# Tuning a minibinder against an archaeal ATP-cone protein

The target is an ATP-cone domain-containing protein from Nitrososphaerota, possibly just one domain of it.

Target sequence: MAGKGRIVQRRKIVVDKKALVLARQAARRQPRITFYSPLSSLVLNYLKNVTPRFSISDEVSRIVESELARRYPELVSAARRSLRLS

Starting binder, 72 residues: NYLEIFVFLDDPNGRITVITVEVPLSDDEGDVRVDFEGNDLRVSARRSGSSYDVDVRLPSSDYDVDYDSRIN

Folding the sequences together gives this model.
């Protein structure tokens, strides 16, 4: 099967390297993010109460990282690369 | 299924340009090659009897270039 005409999208963004390094340093120093959401707390605690071995932290991380990758795919890719570098 | 390729052009002026290329794949395409030819990035995906190319023109050749890819 020929792949001609199957290119979906090309995108180009520019990432500020200093800002990325500062963000990496901040994330390594404090990886915990705090937010206020009674609705999220209600839903997540319900799921924890009815689901064996449910982890609120893992679920929130998955949801947030998935949405960040959807909204900012290039930045998330650059962030992953940055975290792999020492 | 598709292949996402993130190309990083890392220059000394404090910028990283990220170019994203999305290539749809059929279920049995598994051999993906990524090559540089001068200022061109080429992506080839092959399986039995099929192939295709994606060309991305890169700016001047003075960047540090690398890439990451994922099949999704």
């Amino acid at each position: 099967m020929a792949g001609k005409g199957r290119i979906v999208q090309r995108r180009k963004i520019v990432v500020d390297k200093k800002a990325l390094v500062l963000a990496r340093q901040a994330a390594r120093r404090q990886p915990r993010i705090t937010f206020y959401s009674p609705l999220s707390s209600l839903v997540l605690n319900y799921l924890k109460n009815v689901t064996p071995r449910f982890s609120i932290s893992d679920e929130v991380s998955r949801i947030v990282e998935s949405e960040l990758a959807r909204r900012y795919p290039e930045l998330v890719s650059a962030a992953r690369r940055s975290l792999r570098l020492s | 299924n598709y292949l996402e390729i993130f190309v990083f052009l890392d220059d000394p002026n404090g910028r990283i340009t990220v170019i994203t290329v999305e290539v749809p794949l059929s279920d049995d395409e598994g051999d993906v090659r990524v090559d540089f030819e001068g200022n061109d990035l080429r992506v080839s995906a092959r399986r039995s009897g099929s192939s295709y190319d994606v060309d991305v023109r890169l700016p001047s050749s003075d960047y540090d270039v690398d890439y990451d890819s994922r099949i999704n």

The site combines a basic target strand, V8 to D16, with a helical face running from P73 to R84. The binder's second strand pairs with the target strand, while its first lies against the helix. Nothing here is measured in a lab: the structures and the verdict on each change all come from prediction.

Each step makes substitutions in the template, the best binder so far, and is compared with it.

## 1. Position 20

What does T20R do on the binder's second strand?

It comes out far ahead in the prediction and becomes the template. T20 hydrogen-bonds to target E74 and packs against R11 and E74. Arginine keeps the backbone bond to R11 and, in a shifted pose, lies against P73 and E74. Its reach and positive charge plausibly suit this acidic spot, despite the like charge of R11 nearby.

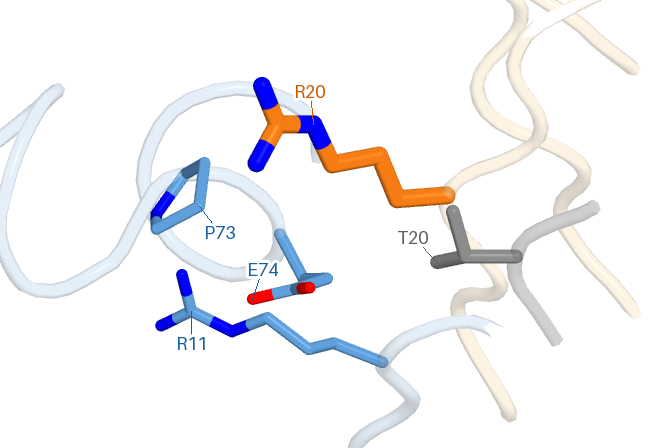
T20R beside target R11, P73 and E74, with the old side chain gray, the new orange and target residues blue. Here and below, any dashes link polar atoms that lie close in one sampled model; only those that persist from model to model count as bonds in the text.

## 2. Positions 19 and 36

How do I19P and F36M fare together?

They fall far behind, with no reliable predicted pose. I19 rests on target K12, which F36 only grazes. Proline lacks an amide hydrogen and fits strands poorly, so it probably distorts the pairing strand, though F36M may contribute.

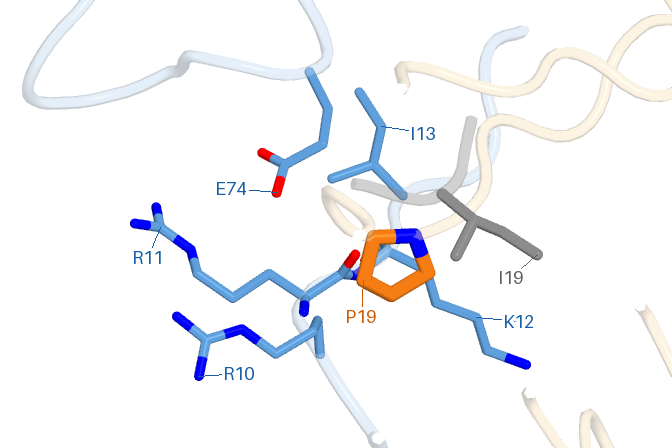
I19P, laid onto the template's pose, near target R10 to I13 and E74.

## 3. Positions 8 and 31

What follows from F8Y with D31S?

The pair comes out ahead in the prediction and is carried forward. Tyrosine keeps phenylalanine's packing against target S77, A78 and R81 and adds hydrogen bonds to the side chain and backbone of S77. On the third strand, S31 loses a backbone bond to target G5. The added hydroxyl is the likelier benefit, but it is not tested alone.

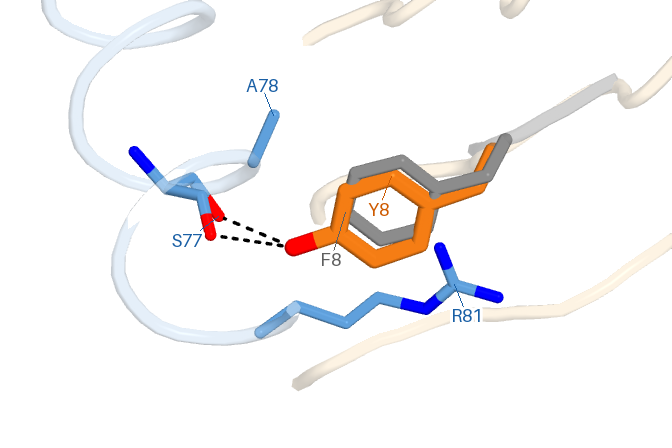
F8Y with target S77, A78 and R81.

## 4. Positions 6, 16 and 33

What happens with F6N, I16P and R33H?

The prediction puts them far behind and finds no dependable pose. In the template, F6 covers target P73, E74 and S77, I16 pairs with target V15, and R33 pairs with target V8. Losing an aromatic ring and putting proline in the pairing strand could each be damaging.

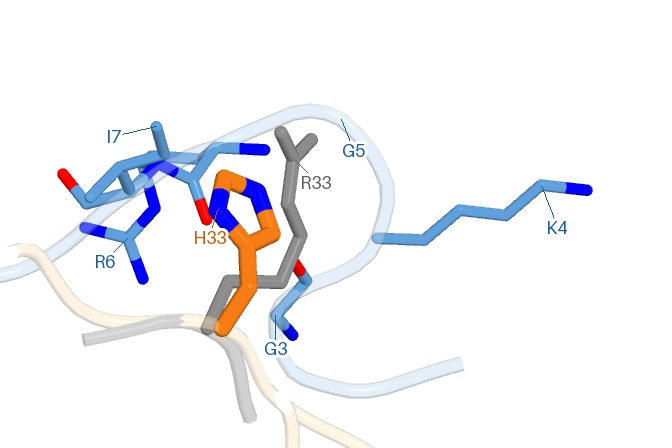
R33H, laid onto the template's pose, near target G3 to I7.

## 5. Positions 8, 19 and 22

Where do Y8H, I19V and E22T leave the design?

It comes out far behind. H8 still hydrogen-bonds to target S77 but loses the bond to its backbone and the packing on A78. V19 rests on target K12, and T22 gives up a faint contact with R10. Histidine may be too small to cover the helix as tyrosine does.

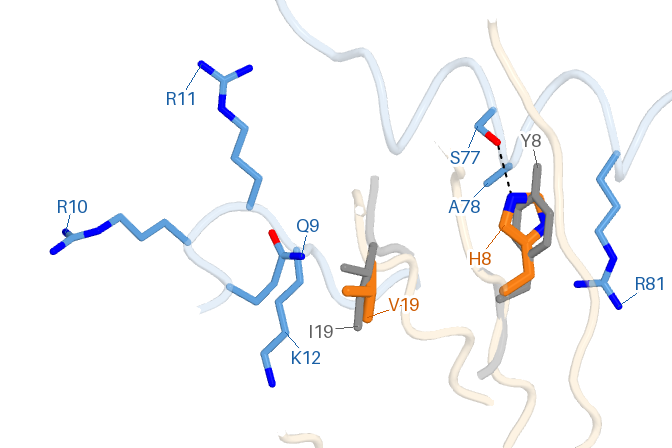
Y8H and I19V among target Q9 to K12, S77, A78 and R81.

## 6. Positions 18 and 22

What is the effect of V18L with E22D?

The variant lands far behind in the prediction. L18 keeps its backbone bond to target I13 and its contact with E74, but packs on V15 and A78 instead of I13. D22 gains a hydrogen bond with target R10. These contacts do not explain the drop. One possibility is that both new residues favor strands less than the old ones.

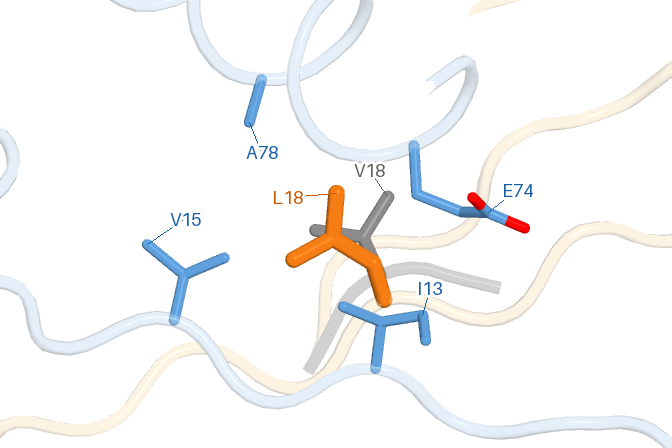
V18L with target I13, V15, E74 and A78.

## 7. Positions 6, 19 and 70

How does the design respond to F6W, I19F and R70E?

It comes out about level, so the template stays. W6 covers target P73, E74 and S77 just as F6 does, and F19 leans on target K12. E70 removes a like-charge encounter with target R80 but makes no lasting contact. Positions 6 and 19 seem to have room for larger rings.

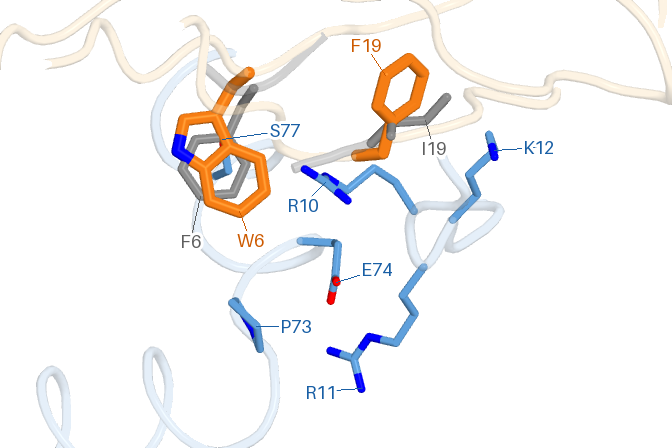
F6W and I19F with target R10 to K12, P73, E74 and S77.

## 8. Positions 8, 10 and 22

What do Y8G, D10E and E22K do?

Together they come out far behind, without a trustworthy pose. Glycine removes the side chain that covers target S77, A78 and R81. D10E lengthens the salt-bridge partner of target K17, and E22K puts positive charge near target R10. The missing ring is a likely cause, though not an isolated one.

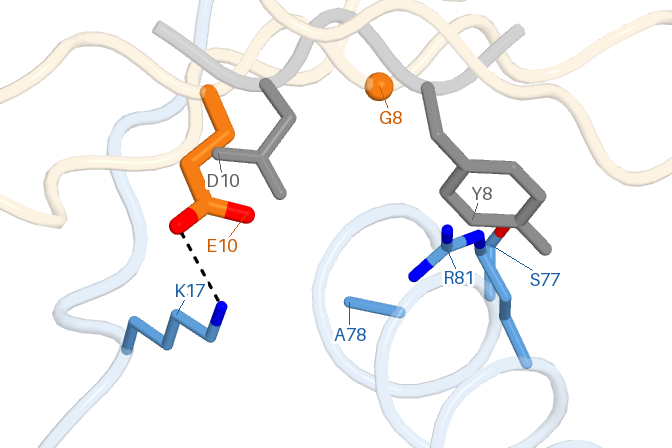
Y8G and D10E with target K17, S77, A78 and R81.

## 9. Positions 6 and 8

How do F6N and Y8L compare with the template?

They trail far behind in the prediction. N6 hydrogen-bonds to target P73 and S77 but no longer packs on P73 or E74. L8 keeps tyrosine's packing partners and loses its bonds to S77. New polar contacts apparently cannot make up for removing both rings from the helix.

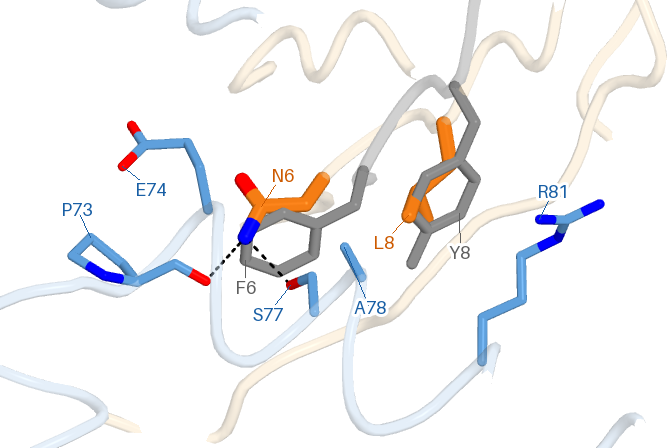
Y8L and F6N against target P73, E74, S77, A78 and R81.

## 10. Positions 16, 29 and 70

What comes of I16M, E29R and R70Y?

The prediction is essentially unchanged, and the template stands. M16 preserves the backbone bond to target V15 and the packing on K17, while also packing on V15. Position 29 has no stable target contact either way, and Y70 only brushes target S77. Methionine appears to be a fair stand-in for isoleucine.

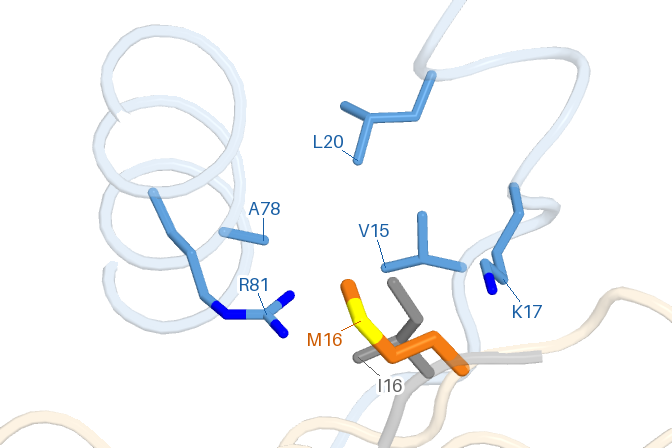
I16M with target V15, K17, L20, A78 and R81.

## 11. Positions 15, 35 and 36

What results from R15I, D35E and F36H?

This set comes out far behind, in a shifted pose. I15 packs on target V14 as arginine does. E35 loses aspartate's bonds to target V8 and Q9, H36 leaves K12, and the binder's R33 releases I7 and V8. The third strand's lost hold may account for the drop.

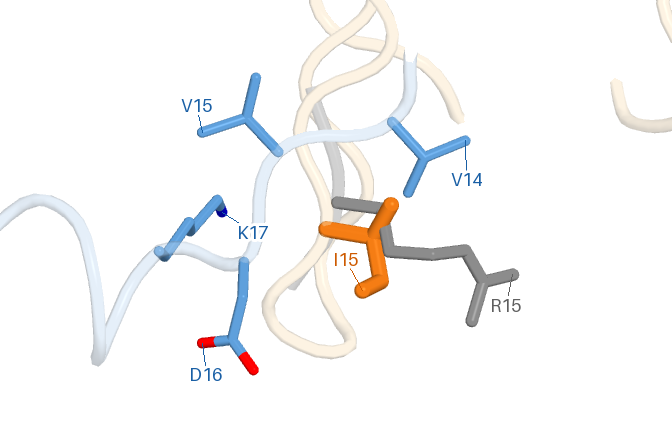
R15I beside target V14 to K17.

## 12. Positions 16, 24 and 40

How do I16Y, P24F and D40I turn out?

They come out behind in the prediction, despite new contacts. Y16 reaches target L20 and hydrogen-bonds to R81, F24 engages target R6 and V8, and I40 drops a marginal contact with I7. However, the pose shifts and the binder's G14 loses its backbone pairing with target K17. The added bulk may disturb that end of the sheet.

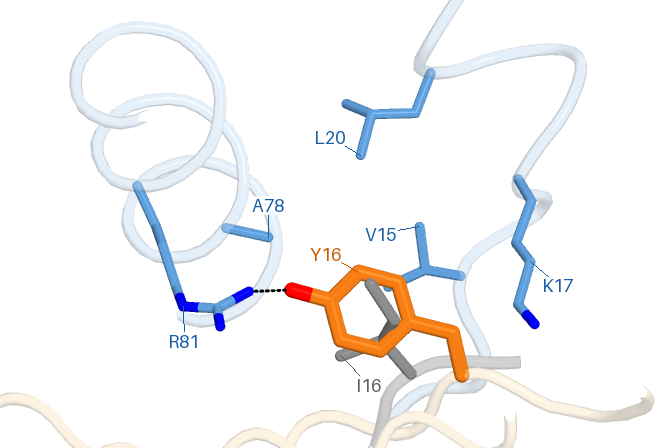
I16Y with target V15, K17, L20, A78 and R81.

## 13. Positions 21, 23 and 27

What changes with V21F, V23A and D27A?

The trio comes out ahead and becomes the template. None of the old residues has a lasting target contact. In the shifted pose, F21 spreads over target I7, V8 and Q9, A23 meets I7, and the loop residue A27 touches K4. The binder's R20 also pairs with target R10. Covering the nonpolar start of the target strand plausibly helps.

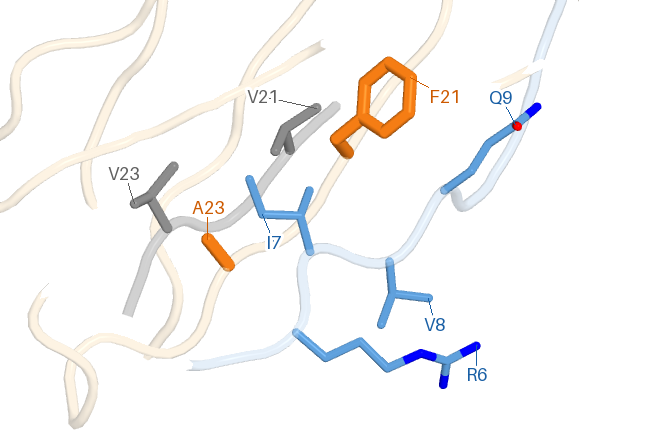
V21F and V23A along target R6 to Q9.

## 14. Positions 21 and 27

What if F21V and A27D restore the earlier residues?

The prediction places the result behind. V21 reaches only target I7, D27 leaves K4, and the binder's D28 loses its backbone bond to G3. A23 alone therefore does not deliver the whole previous gain: F21, A27 or both contribute.

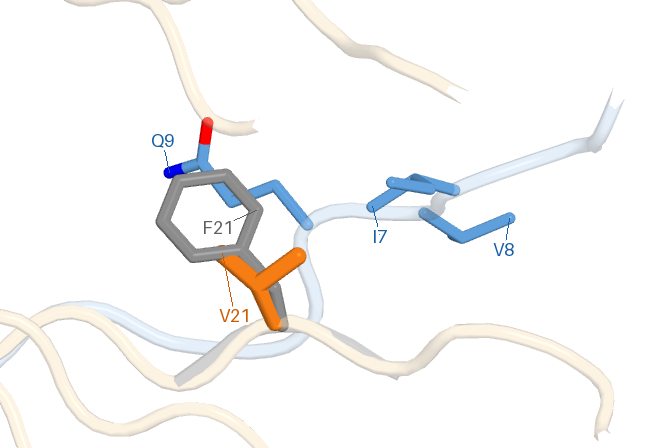
F21V beside target I7, V8 and Q9.

## 15. Positions 8, 14 and 26

How does the template take Y8L, G14Q and S26L?

The variant comes out far behind. L8 packs on target A78 and R81 but loses S77 entirely. Q14 retains the backbone bond to target K17, and L26 gives up faint contacts with M1 and A2. As in step 9, the loss of tyrosine's bonds to S77 is a reasonable suspect.

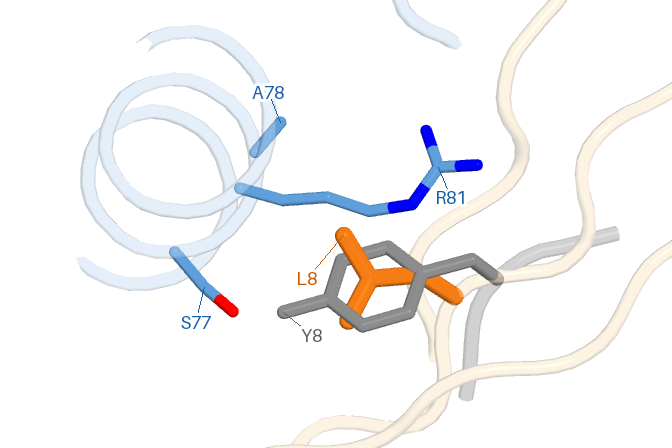
Y8L with target S77, A78 and R81.

## 16. Positions 8 and 29

What do Y8D and E29Q bring?

They put the design far behind in the prediction, and the pose moves. D8 touches only target R81 and forms no salt bridge despite its charge. Q29 loses the backbone bonds to target G3 and G5 and the packing on K4 that E29 makes in this template. Either loss could matter.

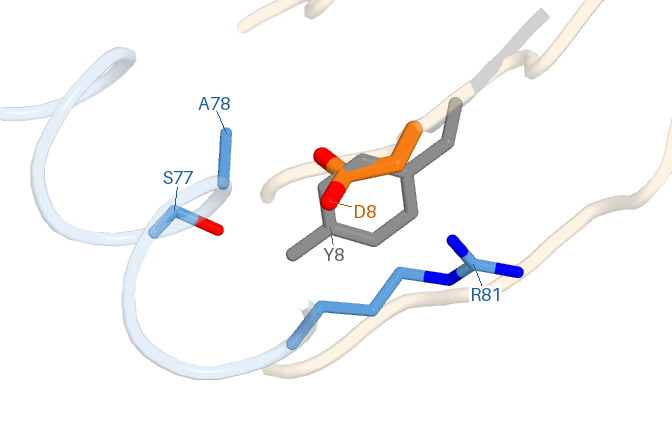
Y8D with target S77, A78 and R81.

## 17. Positions 10, 20 and 21

Where do D10E, R20P and F21V land?

They come out far behind. E10 keeps the salt bridge to target K17. In this template R20 pairs with target R10 and R11 and forms a salt bridge with E74, whereas P20 merely packs on E74. V21 scarcely reaches target I7. Proline's broken pairing probably compounds the loss of the ring.

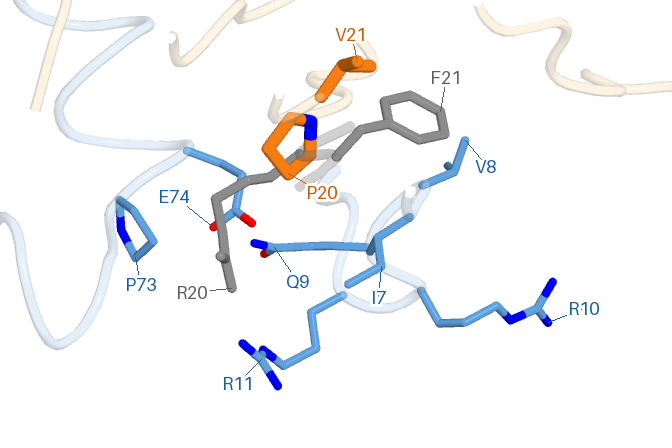
R20P and F21V with target I7 to R11, P73 and E74.

## 18. Positions 23 and 59

What is the outcome of A23K with P59D?

The pair is about even with the template in the prediction and is not adopted. K23 packs on target I7 as alanine does, presumably through its nonpolar stem. Loop position 59 has no steady contact with either residue.

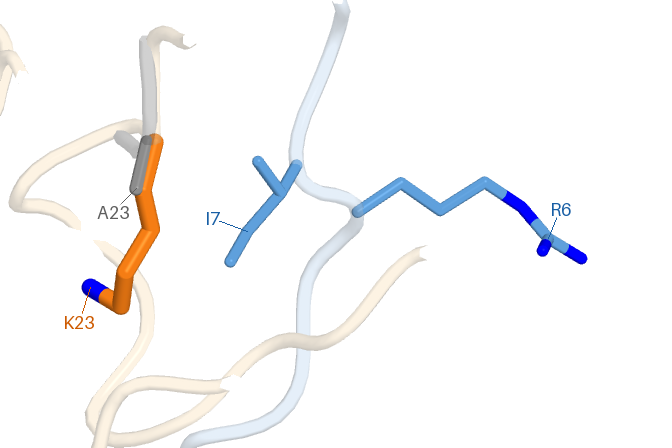
A23K near target R6 and I7.

## The resulting design

The best design is that of step 13, carrying F8Y, T20R, V21F, V23A, D27A and D31S. It comes out far ahead of the start, with a confidently predicted interface.

Final sequence: NYLEIFVYLDDPNGRITVIRFEAPLSADEGSVRVDFEGNDLRVSARRSGSSYDVDVRLPSSDYDVDYDSRIN

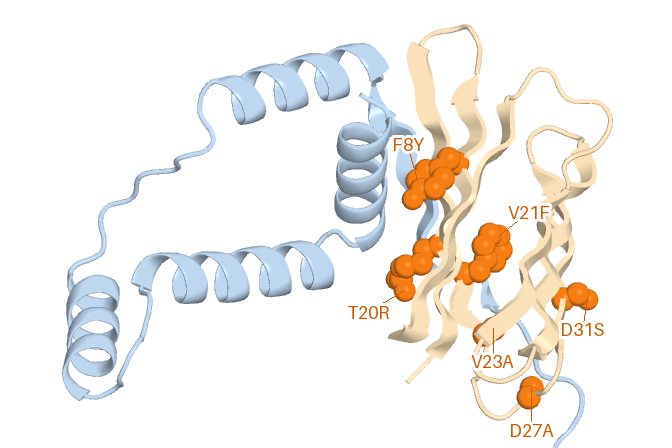
The final complex, target pale blue and binder pale orange, with side chains that differ from the start as orange spheres.

## What this target wants

The predictions favor an unbroken binder strand from position 14 to 22, paired with the target strand. Arginine at 20, reaching target E74, is the only substitution shown to help on its own. Phenylalanine at 21 over target I7 to Q9 is favored alongside alanine at 23 and 27, although 23 also tolerates lysine. Isoleucine or methionine suits 16, and valine is the safer choice at 18.

Against the target helix, the predictions favor phenylalanine or tryptophan at binder position 6 and tyrosine at 8, where it both packs and bonds to S77. The binder's D10, D66 and D68 form modelled salt bridges with target K17, R81 and R84, though their worth is not tested separately.

The changes to avoid are proline in the pairing strand, smaller replacements for the rings at 6, 8 and 21, and bulk that shifts the strand pairing. These warnings are inferences from combined substitutions, and added contacts alone do not ensure stronger predicted binding.